The target is a DNA-binding response regulator from Bacillota.

Target sequence: MRKMVLDMQSGIHAHNMERMLMQKLEDYQVVISESPDSTAEWCKVHSPDVLLMEVKAYSPWMFSERMEIREKLRQSNPDCRIILFVDDESDYDLTEHVRQAKREGLIDAFLFGSVSENYFASVVDSV

Starting minibinder: MTKEEYEEAMSKLWPIIKAAEKLYAFMIAKRGGPRADKAAKRLLNIIEEMYVIYHDLNYAAKQ

This is the structural model for those sequences.
């Protein structure tokens, strides 16, 4: 059984994403973090296989803040895969940061809100 | 390129992206061997870059 910790700015999106992933993926558990402040600790407690974090252009979901969580995760959960989720119409500078993080190997994948659900679930399954 | 030409390029790219997404989902569902897994990883990177291209075109159309 694989496990994801999910850290989203939007609670509605988080619950919808949880339902979609559990419907499409067999033997998959999703744990929703209540805030960015708790995400690193929840990863220590839950030992997830995947951390998925939404990135915004404002605190506390900014790219730099997500990279701080990444640094903590690499210390406590070195095998955990990291996916960043970005709304594809929000911010070109933000999208560029996420693309560059992938190129540098800092994250394992990124996803935009406009991707299909089947593709989204497949990326989550394959990381 | 004009705004309209950028938008035309985007309209041509979008179905390519969606077809690639379907292919990726198919490859993951069918569970190949190590070579198939490598091909799927390459396809993931390609899809990610196609979204970046799409966003670049959209940005250019609005300038």
């Amino acid at each position: 059984m694989r496990k994801m910790v999910l850290d989203m700015q939007s609670g509605i999106h988080a619950h919808n994403m949880e339902r979609m992933l559990m419907q499409k993926l067999e033997d998959y558990q999703v744990v929703i973090s209540e805030s960015p402040d708790s995400t690193a600790e929840w990863c220590k407690v839950h030992s997830p296989d995947v951390l998925l974090m939404e990135v915004k252009a404002y605190s506390p979901w900014m790219f730099s803040e997500r990279m701080e969580i990444r640094e903590k995760l690499r210390q406590s959960n070195p095998d955990c895969r990291i996916i960043l989720f970005v709304d594809d119409e929000s911010d070109y500078d933000l999208t560029e940061h996420v693309r560059q993080a992938k190129r540098e190997g800092l994250i394992d994948a990124f996803l935009f809100g406009s991707v299909s659900e089947n593709y989204f679930a497949s990326v989550v399954d394959s990381v | 390129m004009t705004k309209e030409e950028y938008e035309e390029a985007m309209s041509k790219l979008w179905p390519i992206i969606k077809a690639a997404e379907k292919l990726y989902a198919f490859m993951i569902a069918k569970r190949g061997g190590p070579r198939a897994d490598k091909a799927a990883k390459r396809l993931l990177n390609i899809i990610e870059e196609m979204y970046v291209i799409y966003h670049d075109l959209n940005y250019a159309a609005k300038q």

All structures and binding outcomes described here are computed predictions, with no experimental measurements behind them.

## Variant 1

The starting design is the first reference, which a variant replaces only by improving on it. E21W, Y51T and H55W alter both binder helices. E21 hydrogen-bonds to target S116 and lies against V115 and Y119; binder Y51 touches target F112 and V115, and binder H55 also meets F112. Predicted binding is far weaker than in the reference. No reliable placement emerges, and the three effects cannot be separated.

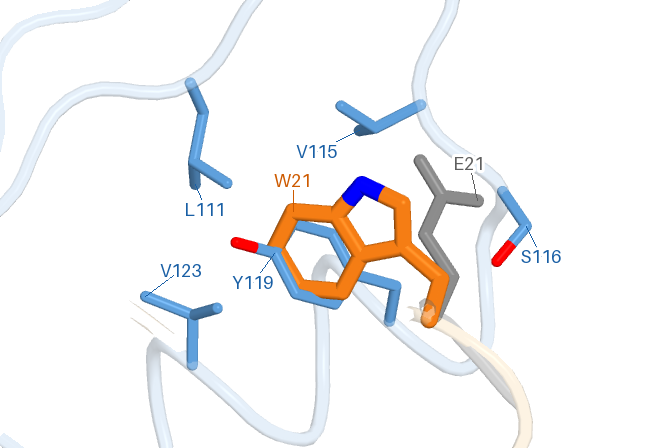
E21W on the reference pose, with the old side chain gray, the new one orange, and target L111, V115, S116, Y119 and V123 blue. Dashes in these pictures mark polar contacts in a single prediction; the text counts only contacts that most of the models share.

## Variant 2

E21L and Y51L put leucine in place of the glutamate bonded to target S116 and the ring covering target F112 and V115. The complex is expected to form much less readily. Its geometry is uncertain, but leucine can supply neither side-chain hydrogen bonds nor an aromatic face, and either loss could matter.

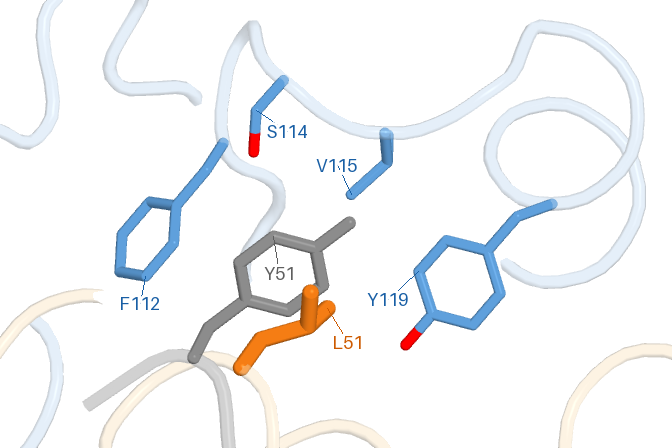
Y51L beside target F112, S114, V115 and Y119.

## Variant 3

K18W and E21G replace the residues that hydrogen-bond to the target backbone at S114 and S116, respectively. When they are applied, modelled binding weakens sharply. The binder finds no definite position, perhaps because its first helix loses its polar attachments to this target loop.

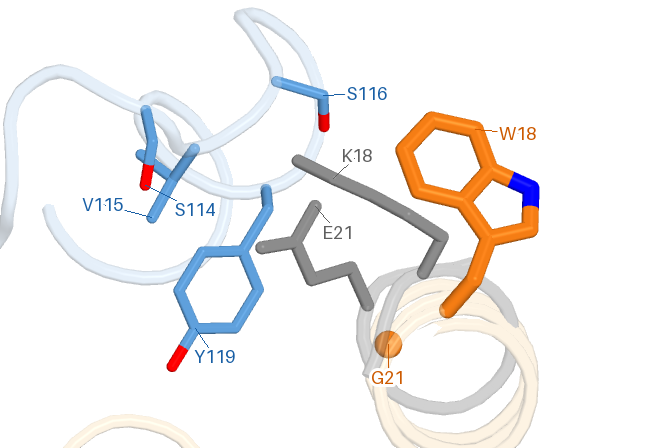
E21G and K18W near target S114, V115, S116 and Y119.

## Variant 4

The binder is changed by A25Q and E49N, where alanine rests against target N118 and glutamate grazes target R99 and R103. What follows is a predicted impairment. Binder Q25 hydrogen-bonds to target S116 and touches N118 and Y119, while binder N49 has no lasting partner. Packing is lost between binder E21 and target V115, and between binder L44 and target Y119, which may outweigh the gains.

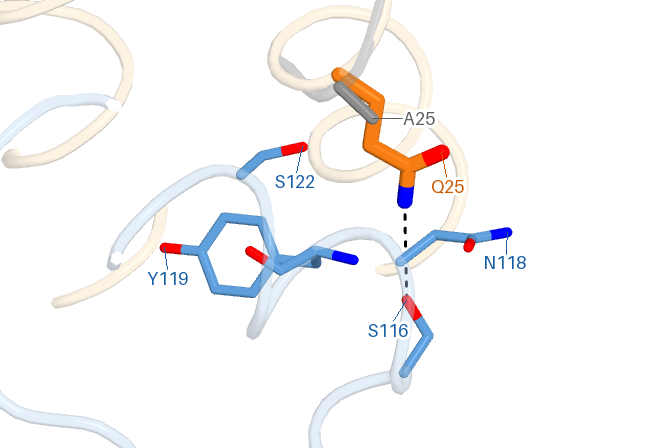
A25Q among target S116, N118, Y119 and S122.

## Variant 5

A25L enlarges the alanine beside target N118, and E48L replaces a glutamate that forms a salt bridge with target K102, packs against F110 and hydrogen-bonds to its backbone. Modelled with the target, this variant seems a much weaker binder. No convincing arrangement is found, plausibly because leucine cannot reproduce the glutamate's polar bonds.

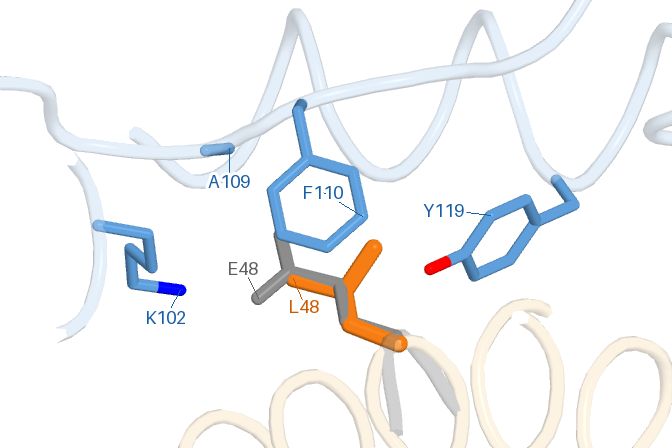
E48L on the reference pose, with target K102, A109, F110 and Y119.

## Variant 6

I28E places a charge where isoleucine lies against target S122 and S126, and E49I removes one near target R99 and R103. Computed affinity is far lower than the reference's. The contacts are unresolved, although repulsion between the new glutamate and nearby target D125 is one possible cause.

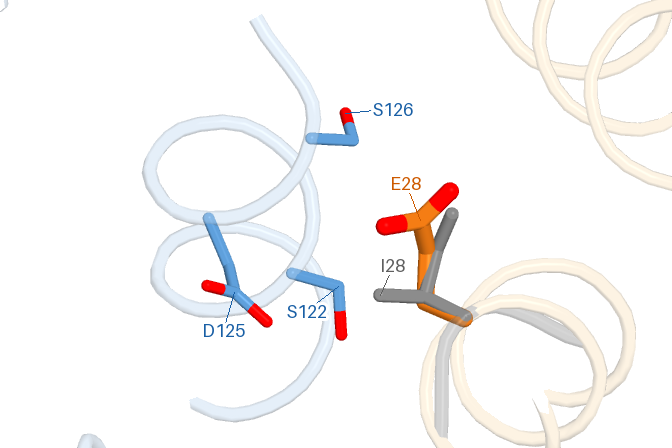
I28E on the reference pose, with target S122, D125 and S126.

## Variant 7

L44F, N45Y and V52A alter the second helix, where leucine touches target Y119 and V123, asparagine hydrogen-bonds to K102, and valine meets R99. In this variant, predicted association is far weaker, with no dependable pose. The two added rings may crowd the interface while alanine leaves a gap.

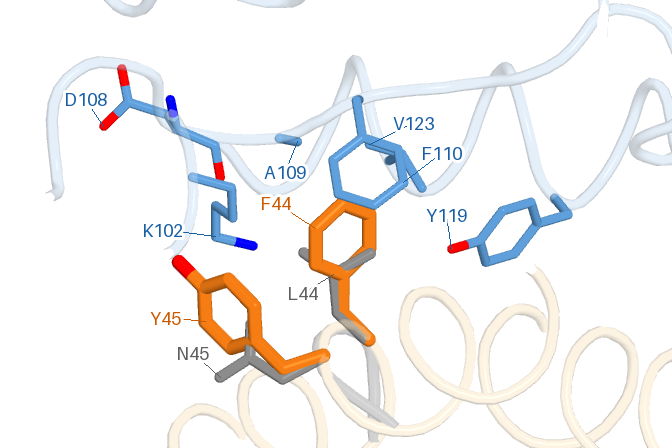
L44F and N45Y on the reference pose, with target K102, D108, A109, F110, Y119 and V123.

## Variant 8

E21F removes the carboxylate bonded to target S116, and E48D shortens the side chain reaching target K102 and F110. The complex is predicted to form much less readily and cannot be placed reliably. Aspartate may keep the charge without the necessary reach, though E21F alone could explain the result.

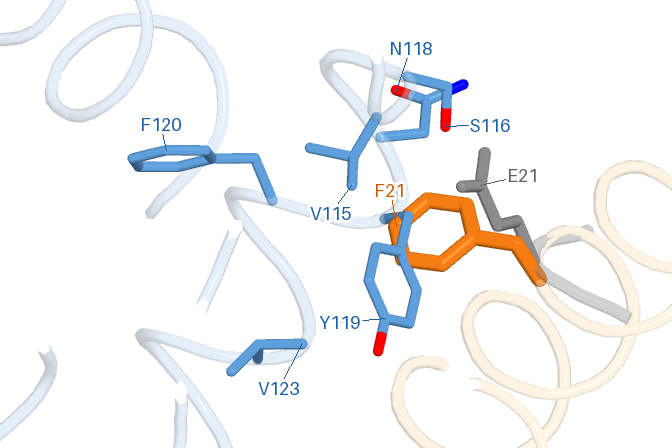
E21F on the reference pose, with target V115, S116, N118, Y119, F120 and V123.

## Variant 9

A25L, L44T and V52N replace side chains lying against target N118, the Y119/V123 pair and R99, respectively. With these mutations, binding is expected to weaken. The binder adopts a different pose, with its L25 against target H15 and its T44 and N52 lacking steady partners. Making two hydrophobic positions polar probably undermines the original site.

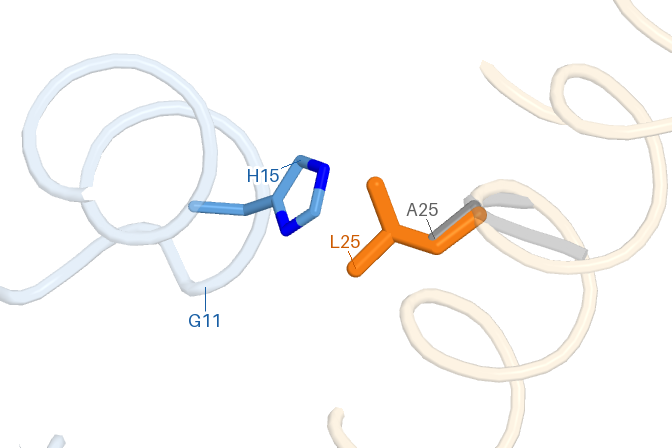
A25L near target G11 and H15, with the reference binder laid onto the variant's pose.

## Variant 10

E21S and Y51L shrink the residues that bond to target S116 and cover target F112 and V115. The computed consequence is severe impairment, with no well-defined complex. Serine can hydrogen-bond but may be too short, and leucine may fit less well than tyrosine.

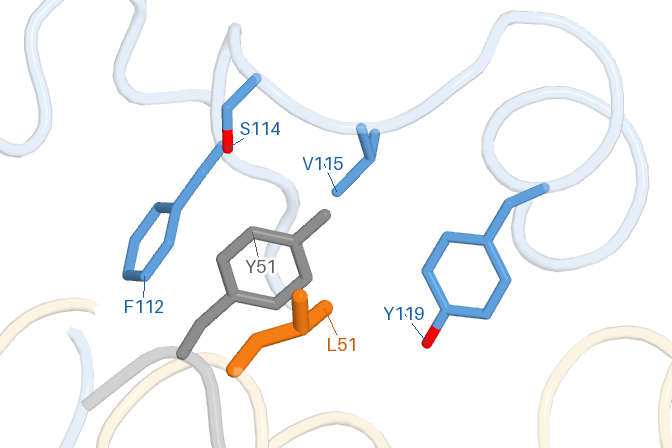
Y51L with target F112, S114, V115 and Y119.

## Variant 11

Y24R, E48A and E49V remove a ring contacting target Y119, S122, V123 and S126, the glutamate engaging K102 and F110, and another skirting R99 and R103. In the model, this variant appears a far poorer binder. Its placement is unsettled; lost ring packing and lost negative charge opposite a basic patch could both contribute.

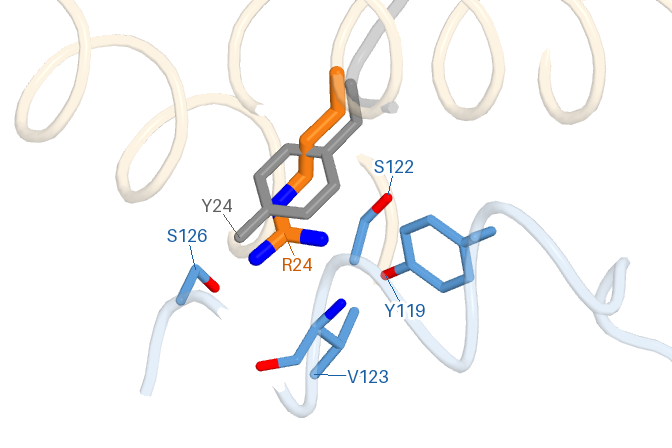
Y24R on the reference pose, with target Y119, S122, V123 and S126.

## Variant 12

The reference is still the starting design. N58M changes a residue with no steady partner, and Y59T removes a ring resting on target Y92. Predicted affinity is higher, and this variant becomes the reference. Binder M58 makes no persistent contact and T59 only brushes target Y92, so the contacts do not explain the gain.

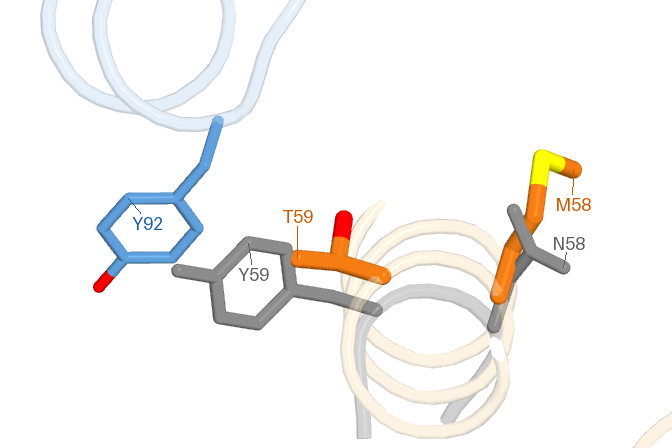
Y59T and N58M with target Y92.

## Variant 13

K18L, L44F and E48W replace the lysine bonded to target S114, the leucine against Y119 and V123, and the glutamate engaging K102 and F110. Modelled binding is much weaker than in the reference. No clear pose remains, possibly because polar bonds are lost while bulk is added.

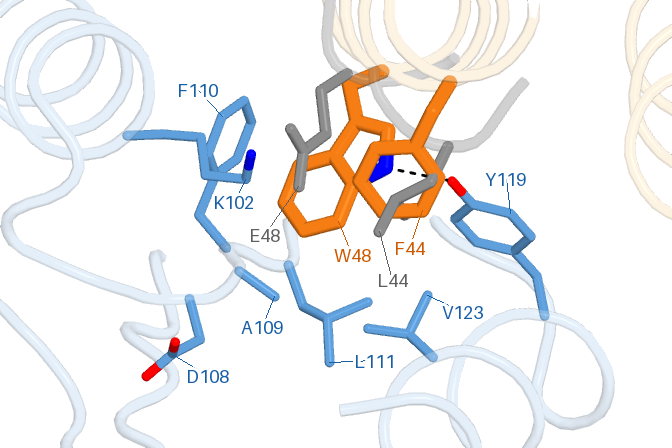
E48W and L44F among target K102, D108, A109, F110, L111, Y119 and V123.

## Variant 14

R35E, N45D and V52I alter an arginine without steady target contact, the asparagine hydrogen-bonded to target K102, and a valine now touching target R99 and F110. The complex is expected to form more readily, and all three mutations enter the reference. Binder D45 forms a salt bridge with target K102, while binder I52 keeps valine's contacts and also reaches target F112. Charge pairing and fuller packing are plausible reasons, although binder E35, still unpartnered, could act indirectly.

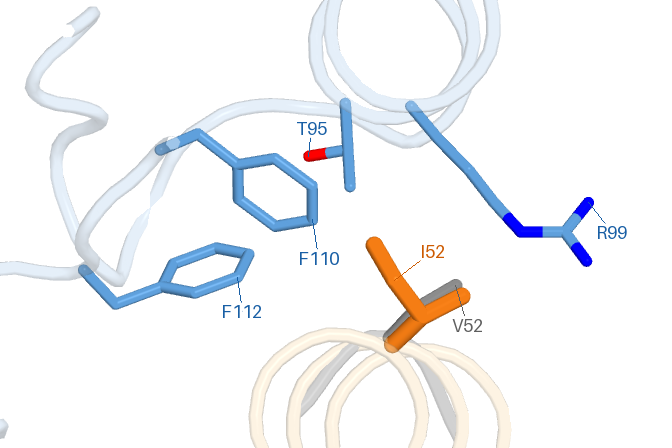
V52I beside target T95, R99, F110 and F112.

## Variant 15

Y24F removes the hydroxyl bonded to target S126, M58R replaces a methionine now grazing target D88, and T59R replaces a threonine now without steady contact. When these are applied, predicted binding strengthens, and the variant becomes the reference.

Binder F24 retains its packing against target Y119, S122 and V123. Binder R58 forms a salt bridge with target E89 and hydrogen-bonds to the D88 and S90 backbone. Binder R59 also bonds to the target backbone at S90 and lies against D91 and Y92. Elsewhere, binder I28 and R31 engage target D125 and binder H55 bonds to target D88, while binder W14 leaves target S114. The arginines probably suit this acidic loop, though no mutation is tested alone.

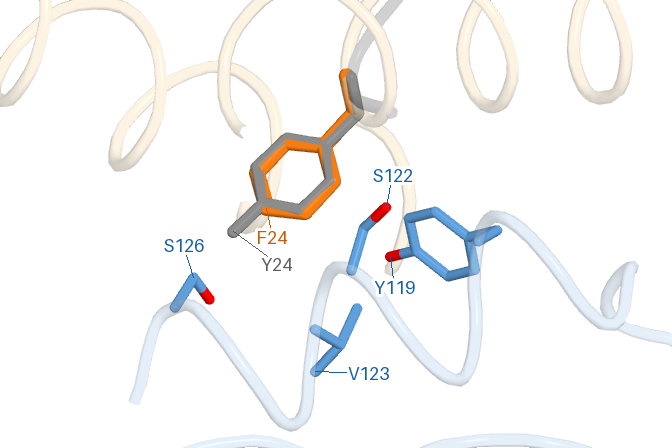
Y24F beside target Y119, S122, V123 and S126.

## Variant 16

The binder is changed by F24Y, D45N and R59Y, affecting the ring against target Y119, a salt bridge to K102, and the arginine along S90 to Y92. Impairment is predicted, so the reference stands. Binder Y24 and N45 regain hydrogen bonds to target S126 and K102, and binder Y59 adds others to target D91 and T95. However, the salt bridges from binder positions 45 and 31 disappear, along with some packing, suggesting that the extra hydrogen bonds do not compensate.

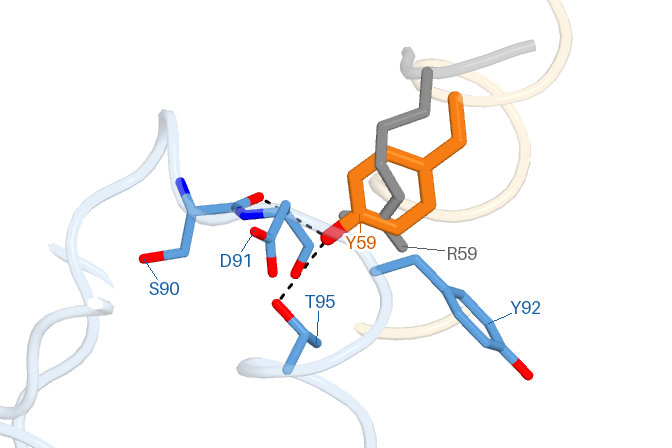
R59Y beside target S90, D91, Y92 and T95.

## The resulting design

Variant 15 is best overall and is predicted to bind far better than the starting design. It carries Y24F, R35E, N45D, V52I, N58R and Y59R.

Final sequence: MTKEEYEEAMSKLWPIIKAAEKLFAFMIAKRGGPEADKAAKRLLDIIEEMYIIYHDLRRAAKQ

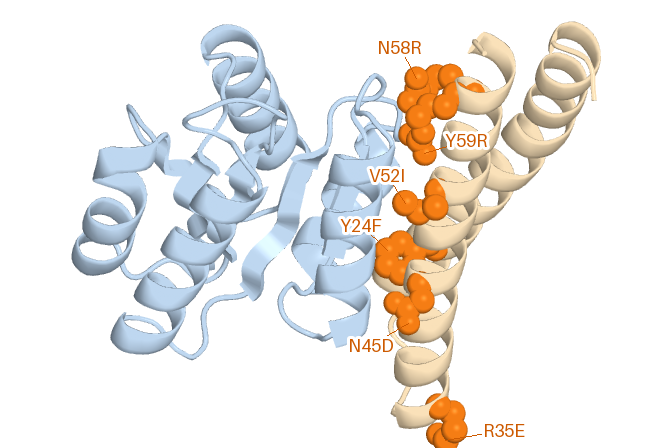
The final complex, with the target pale blue, the binder pale orange, and side chains that differ from the start as orange spheres.

The predictions favor a hydrophobic centre: an aromatic ring at binder position 24 and aliphatic residues at 28, 44 and 47 against the target helix around Y119 and V123, with binder Y51, I52 and H55 covering target F112. They also favor keeping binder K18 and E21 bonded to the target's S114–S116 loop, and binder E48 to target K102 and F110. Every variant replacing one of these three fares far worse, although always alongside other mutations.

Around this centre, the models prefer complementary charge: binder D45 and E49 opposite target K102 and R99, binder R31 opposite target D125, and binder R58, R59 and K62 along the target's acidic loop around E89. They argue against removing the anchoring glutamates, placing phenylalanine at binder position 44, making the aliphatic packing residues polar, or trading salt bridges for neutral hydrogen bonds.